The target is a bacterial XRE family transcriptional regulator: MDGMRDIVAKNLRRLRHEKGWSQEELSFRAKVDRSYISQLETSAYSASVTMLGKLARALGVDAGDLLKR

The starting design was a 92-residue minibinder: SEEERRERAEKRKKVFIELYDLFEKDEPAPEVKELYRGMKGLLKFFIKNPGEVGEDQIKFLIDELKEAAENEHVPEEMKAKLREKIKALQGI

Predicted structure:
């Protein structure tokens, strides 16, 4: 098990795809740079708690859903 | 030792629950809604997944709590409570 980075990456990709959104569309809706979203989805970065909150709001989910195994 | 690790995890879990309640009860200003949202998500994750809580995760939480305690949009009474919990975590 690869830890929080991989969990966030997997959930972020899944939830974004469920919306039918490109990374650019999520970037616009969440007010988060697209490059940062790309780094999260490749497990290159750990998300700050503010970032998790922004992404969860845009996706219409609980921030805990981004951390679900 | 195994007993020491278990006791540490139990003490940490109590603090995680207390922190979750603080962020749940305090109504965030608009500027910190996402901070509160993300913090509650992280704390819920740690409460439900003790095996994922290592020293790196504790350091991350403490750093994020310190940022919240310095944020001008967080009420001073909340900041004081956060600083108390930071000290508690650092003592475990």
């Amino acid at each position: 098990m690869d830890g929080m980075r991989d969990i966030v990456a997997k959930n972020l990709r899944r939830l974004r795809h469920e919306k039918g959104w490109s990374q650019e569309e999520l970037s616009f809706r969440a007010k988060v740079d697209r490059s940062y979203i790309s780094q999260l989805e490749t497990s290159a970065y750990s998300a700050s708690v503010t970032m998790l909150g922004k992404l969860a709001r845009a996706l219409g989910v609980d921030a805990g859903d981004l951390l679900k195994r | 030792s195994e007993e020491e690790r278990r006791e540490r995890a139990e003490k940490r879990k109590k603090v995680f629950i207390e922190l979750y309640d603080l962020f749940e009860k305090d109504e965030p200003a608009p500027e910190v809604k996402e901070l509160y949202r993300g913090m509650k998500g992280l704390l819920k994750f740690f409460i439900k997944n003790p095996g994922e809580v290592g020293e790196d995760q504790i350091k991350f939480l403490i750093d994020e709590l310190k940022e919240a305690a310095e944020n001008e949009h967080v009420p001073e009474e909340m900041k004081a409570k956060l600083r108390e919990k930071i000290k508690a975590l650092q003592g475990i």

The site combined a nonpolar patch, including target M4, I7, V49 and L67, with the charged target residues R57, D62 and R69. The binder met it mainly through its second helix, helped by a loop and the third helix. Every structure and binding effect described here was predicted by computation, not measured.

The first mutant, E52→P, left predicted affinity about the same. In the binder's loop, E52 had formed a salt bridge with target R69, which the uncharged proline only grazed. The bridge therefore seemed to contribute little. The starting sequence remained the best design so far, and each mutant was built on it until one did better.

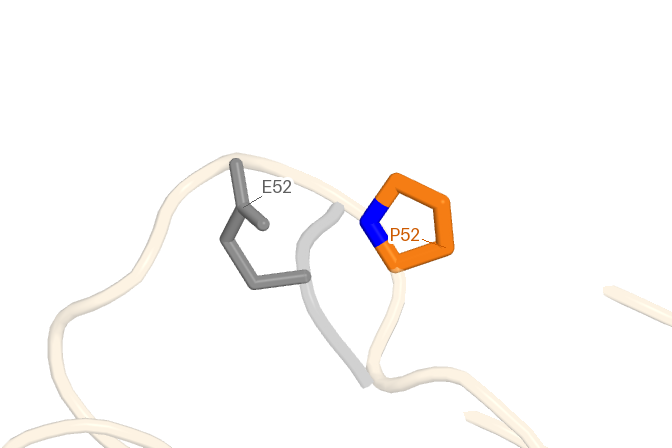
E52→P is overlaid with the old side chain gray and the new one orange; target residues, blue in other close-ups, are too distant to appear. Only one of the repeated predictions is pictured each time, with dashes for its possible hydrogen bonds; a bond that most other predictions lack is treated as absent in the text.

With G41→L in the second helix, predicted affinity held steady. Glycine had only brushed target A63, G64 and L67, whereas leucine rested against D62, A63 and L67. There was apparently room for a side chain, but the added contact brought no clear benefit.

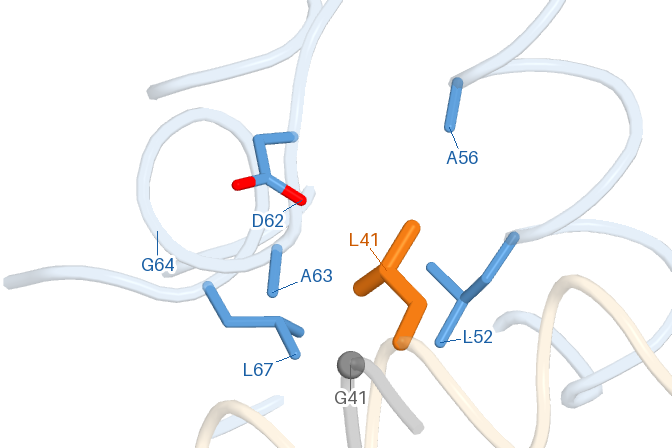
G41→L is shown among target D62, A63, G64 and L67.

G38→I, one helical turn earlier, also made little difference to predicted affinity. Isoleucine settled against target V49, T50 and G53, but binder K44 lost its salt bridge to target D62, and binder R37 left target R57. Gains and losses may have cancelled.

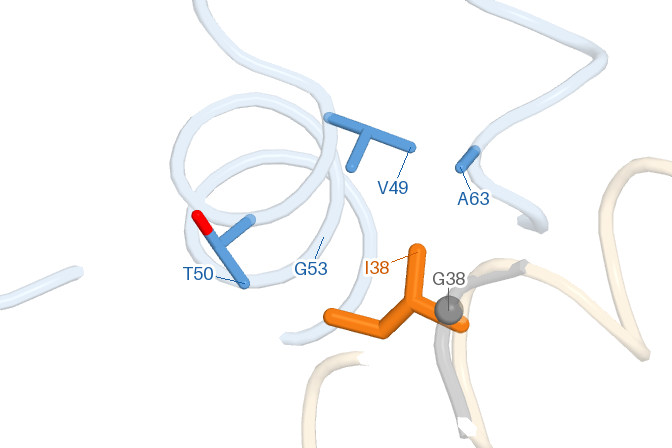
G38→I is overlaid beside target V49, T50, G53 and A63.

Pairing F46→I with E52→N left predicted affinity essentially unchanged. Binder F46, in the second helix, had scarcely reached target M4, and isoleucine found no lasting partner. Asparagine stayed against target R69 without a salt bridge, again suggesting that this charge pair was dispensable.

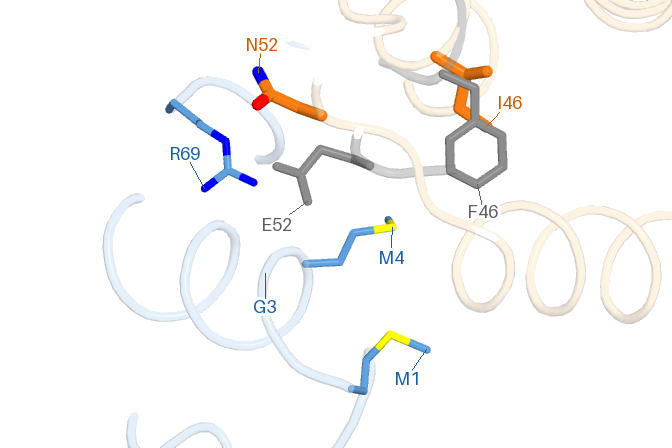
F46→I and E52→N appear with target M1, G3, M4 and R69.

The next mutant combined E34→Y in the second helix with E64→F in the third, and predicted affinity stayed level. Tyrosine replaced the salt bridge to target R57 with a hydrogen bond and packing. Phenylalanine gave up a hydrogen bond to the backbone of target V49 but reached target A47 and L52. The broader aromatic surfaces plausibly made up for the lost polar interactions.

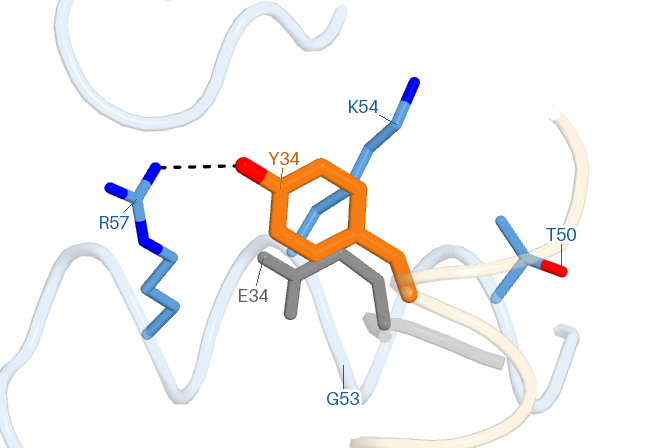
E34→Y is shown near target T50, G53, K54 and R57.

L42→S together with F60→V decreased predicted affinity sharply. Binder L42 had covered target M4 and V49 from the second helix, while F60 had covered target S48 and V49 from the third. The mutant could not be placed reliably on the target. Shrinking both side chains probably stripped away hydrophobic packing, though neither edit could be blamed alone.

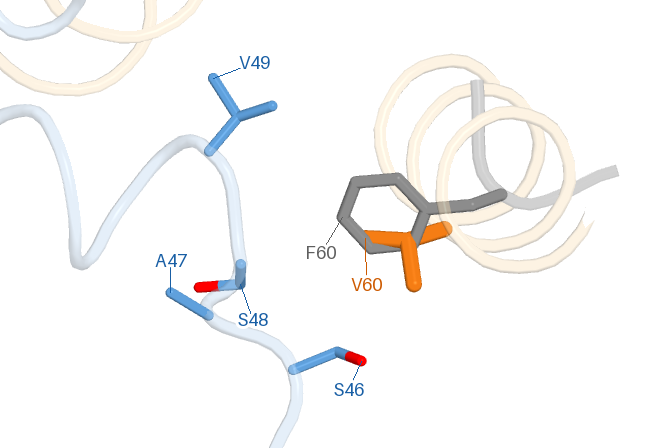
F60→V is shown beside target S46, A47, S48 and V49.

When E34→K was combined with R37→P, predicted affinity decreased. Lysine put a positive charge where glutamate had paired with target R57, and it kept no stable contact. Binder position 37 exchanged its contacts with target G53, A56 and R57 for one with T50. Charge repulsion or proline's tendency to disrupt a helix could each have contributed.

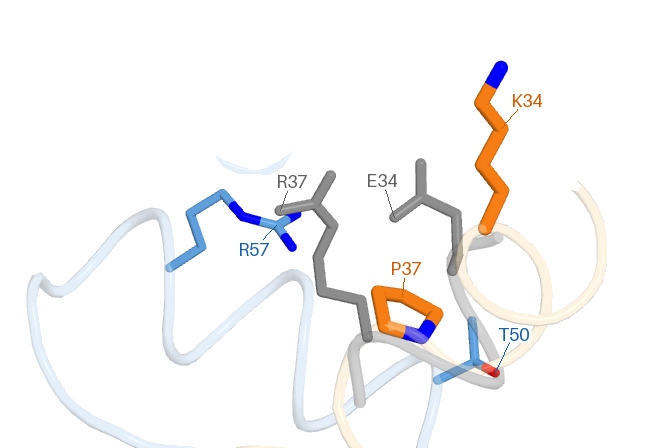
E34→K and R37→P are overlaid near target T50 and R57.

The mutant carrying E34→T and G38→F showed a large decrease in predicted affinity. Threonine touched only target G53, giving up the bridge to R57. Phenylalanine spread across target V49, L52, G53, A63 and L67, yet the bridge from binder K44 to target D62 disappeared. The new nonpolar contact apparently could not offset the disruption around it.

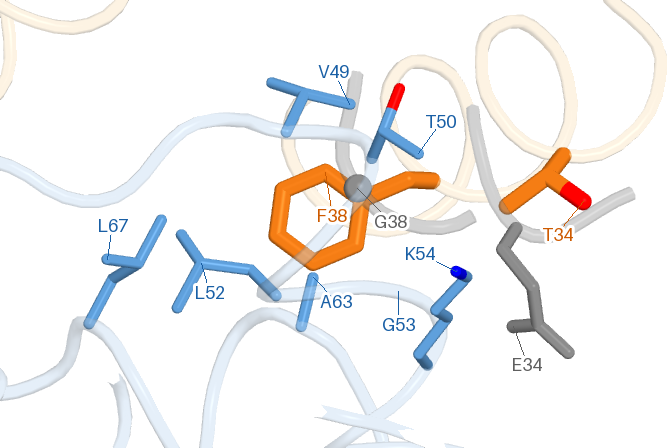
E34→T and G38→F appear with target V49, L52, G53, K54, A63 and L67.

Two edits in the third helix, F60→L and E64→R, together decreased predicted affinity. Leucine lost the ring's contacts with target S48 and V49 and merely skimmed M4. Arginine still lay against target V49, but hydrogen-bonded to the backbone of A47 instead. Poorer coverage around target V49 was a likely cause, although the edits were not separated.

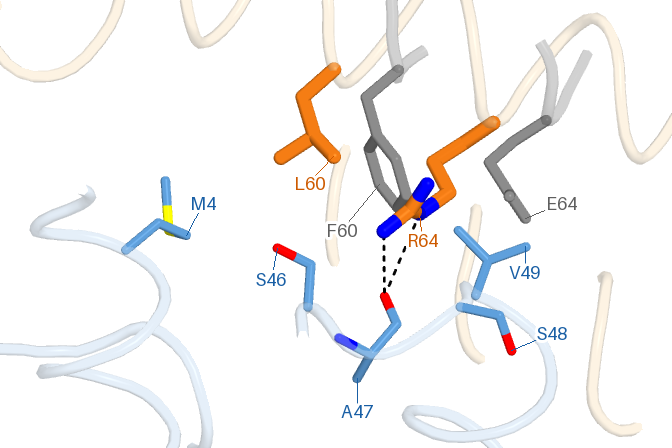
F60→L and E64→R are shown with target M4, A47, S48 and V49.

Predicted affinity decreased with G38→M. Methionine lay against target V49 and G53, while binder E34, R37 and K44 lost their respective contacts with target K54, R57 and D62. Added bulk may have shifted the helix. However, the tolerated isoleucine had lost the same contacts, so these alone did not explain the result.

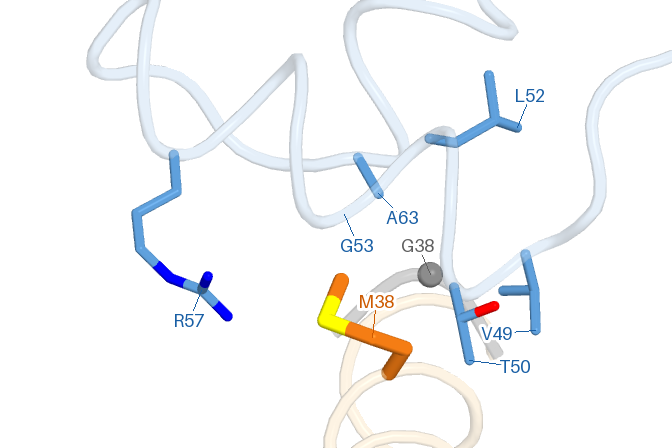
G38→M is shown among target V49, T50, L52, G53 and R57.

On its own, G38→F also decreased predicted affinity. The ring again reached target V49, L52, G53, A63 and L67, with the same neighboring losses as methionine. Glycine may allow a close approach that these larger side chains hinder. The decrease was milder than with E34→T included, suggesting that binder E34 had been useful in that setting.

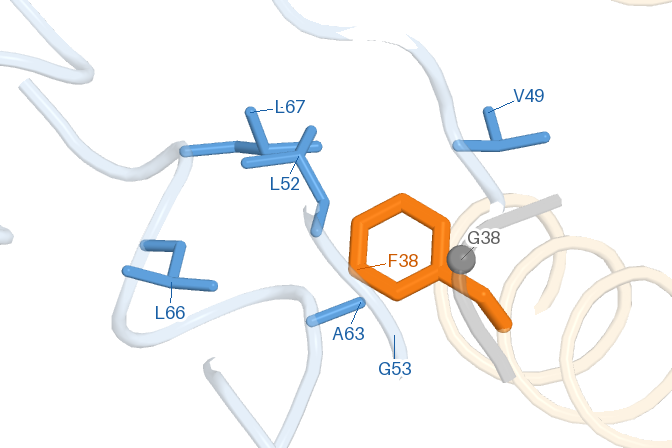
G38→F is shown among target V49, L52, G53, A63 and L67.

A steep decrease in predicted affinity followed E34→R with E64→K. The glutamates had engaged target R57 and the backbone of V49, and no dependable bound arrangement emerged after the edits. Two charge reversals plausibly clashed with a surface bearing target K54 and R57, especially as uncharged aromatics had been tolerated at the same binder positions.

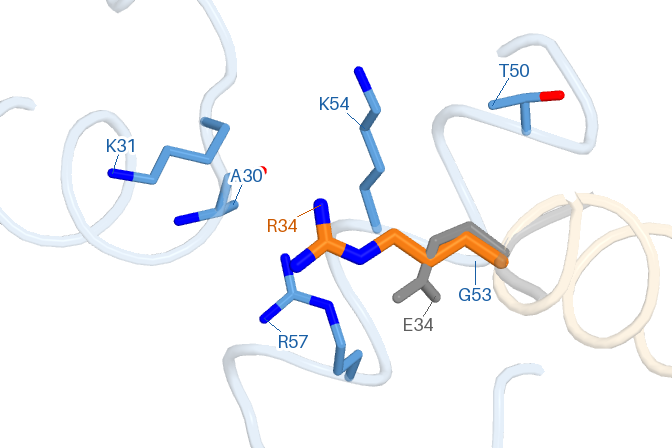
E34→R is laid onto the earlier pose near target T50, G53, K54 and R57.

G41→V decreased predicted affinity. Valine pressed against target A63 and L67, which glycine had hardly reached, while binder E64 lost contact with target S48. Since leucine had been tolerated here, size alone was an unlikely cause. Valine branches close to the backbone and may have suited this helical position less well.

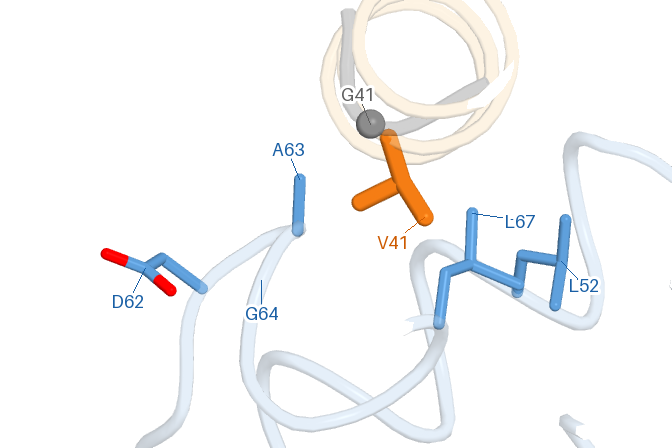
G41→V appears beside target D62, A63, G64 and L67.

With M39→D in the second helix, predicted affinity decreased greatly. Methionine had rested on target V49, and the mutant's placement became uncertain. Aspartate is shorter and costly to bury without a polar partner, so this single edit pointed to a need for nonpolar contact here.

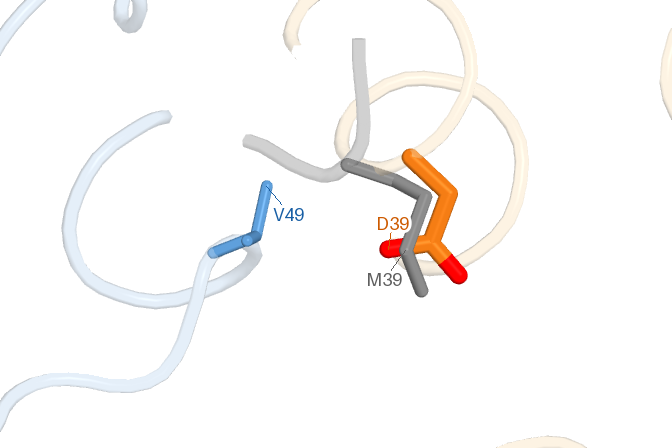
M39→D is shown next to target V49.

K44→R, further along that helix, increased predicted affinity. Arginine kept the salt bridge to target D62 and also packed against that residue, while binder F45 gained contact with target D65. The broad, flat guanidinium group probably offered more contact surface with the same charge. This mutant became the best design so far.

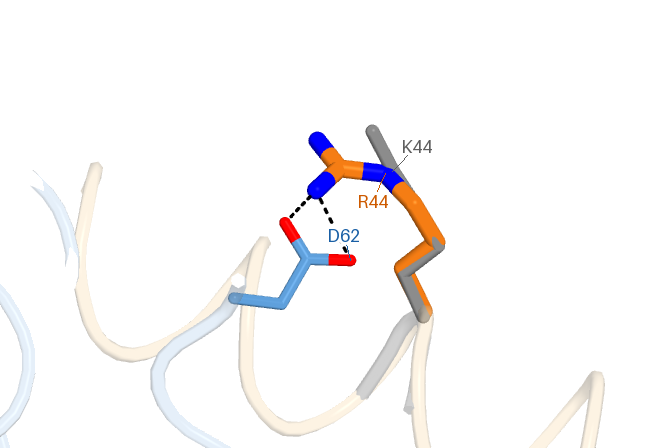
K44→R is overlaid beside target D62.

Adding R5→K and F45→T to that design increased predicted affinity again, and both edits were kept. Binder position 5, in the first helix, had no stable target contact before or after. In the parent, binder F45 lay against target G64, D65 and K68. Threonine stayed against G64 and K68 and formed hydrogen bonds to both the side chain and backbone of D65. A small hydroxyl-bearing residue seemed to suit this polar edge, making F45→T the likelier contributor, although it was never tested alone.

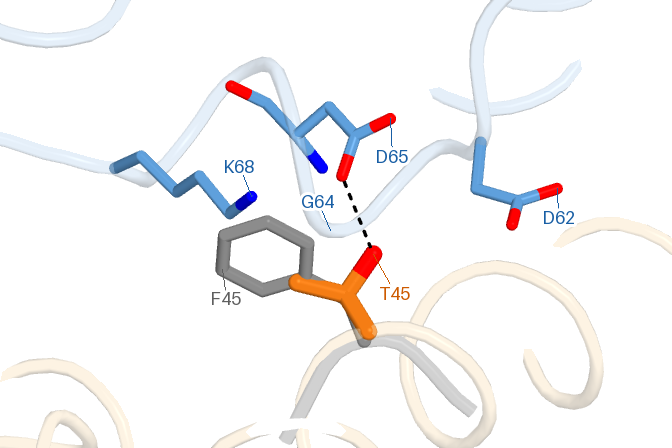
F45→T is shown with target D62, G64, D65 and K68.

The best design overall carried R5→K, K44→R and F45→T, with a confidently modelled interface and a large increase in predicted affinity over the start: SEEEKRERAEKRKKVFIELYDLFEKDEPAPEVKELYRGMKGLLRTFIKNPGEVGEDQIKFLIDELKEAAENEHVPEEMKAKLREKIKALQGI

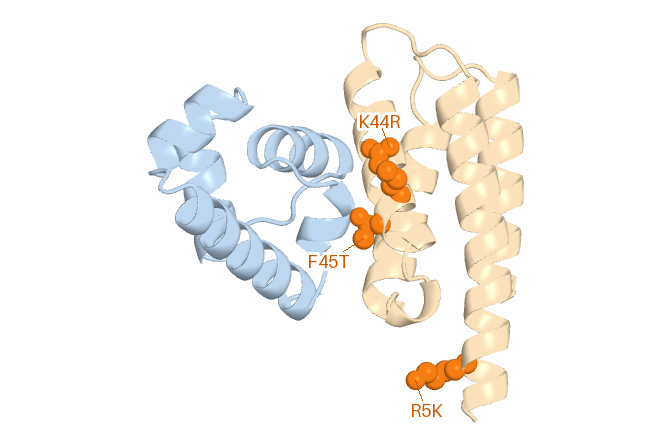
The final complex shows the target in pale blue and the binder in pale orange, with the side chains changed by R5→K, K44→R and F45→T as orange spheres.

Taken together, the predictions favored a binder that surrounded target V49 with sizeable nonpolar side chains at M39, L42 and F60, the latter two also reaching target L67 in the final model. Around that core they favored matched polar partners: binder E34 for target R57, arginine at 44 for target D62, probably threonine at 45 for target D65, and E64 for the backbone of target V49. In the final model, binder D56 also paired with target R69, and binder Q57 hydrogen-bonded to the backbone of target L67.

Binder positions 46 and 52 tolerated the edits tried, as did 34 and 64 when both became aromatic. Nothing tested improved on glycine at 38 or 41. The predictions disfavored aspartate at 39, methionine or phenylalanine at 38, and valine at 41. They also disfavored the combinations that shrank 42 and 60, put positive charge at 34 or 64, or introduced proline into the second helix.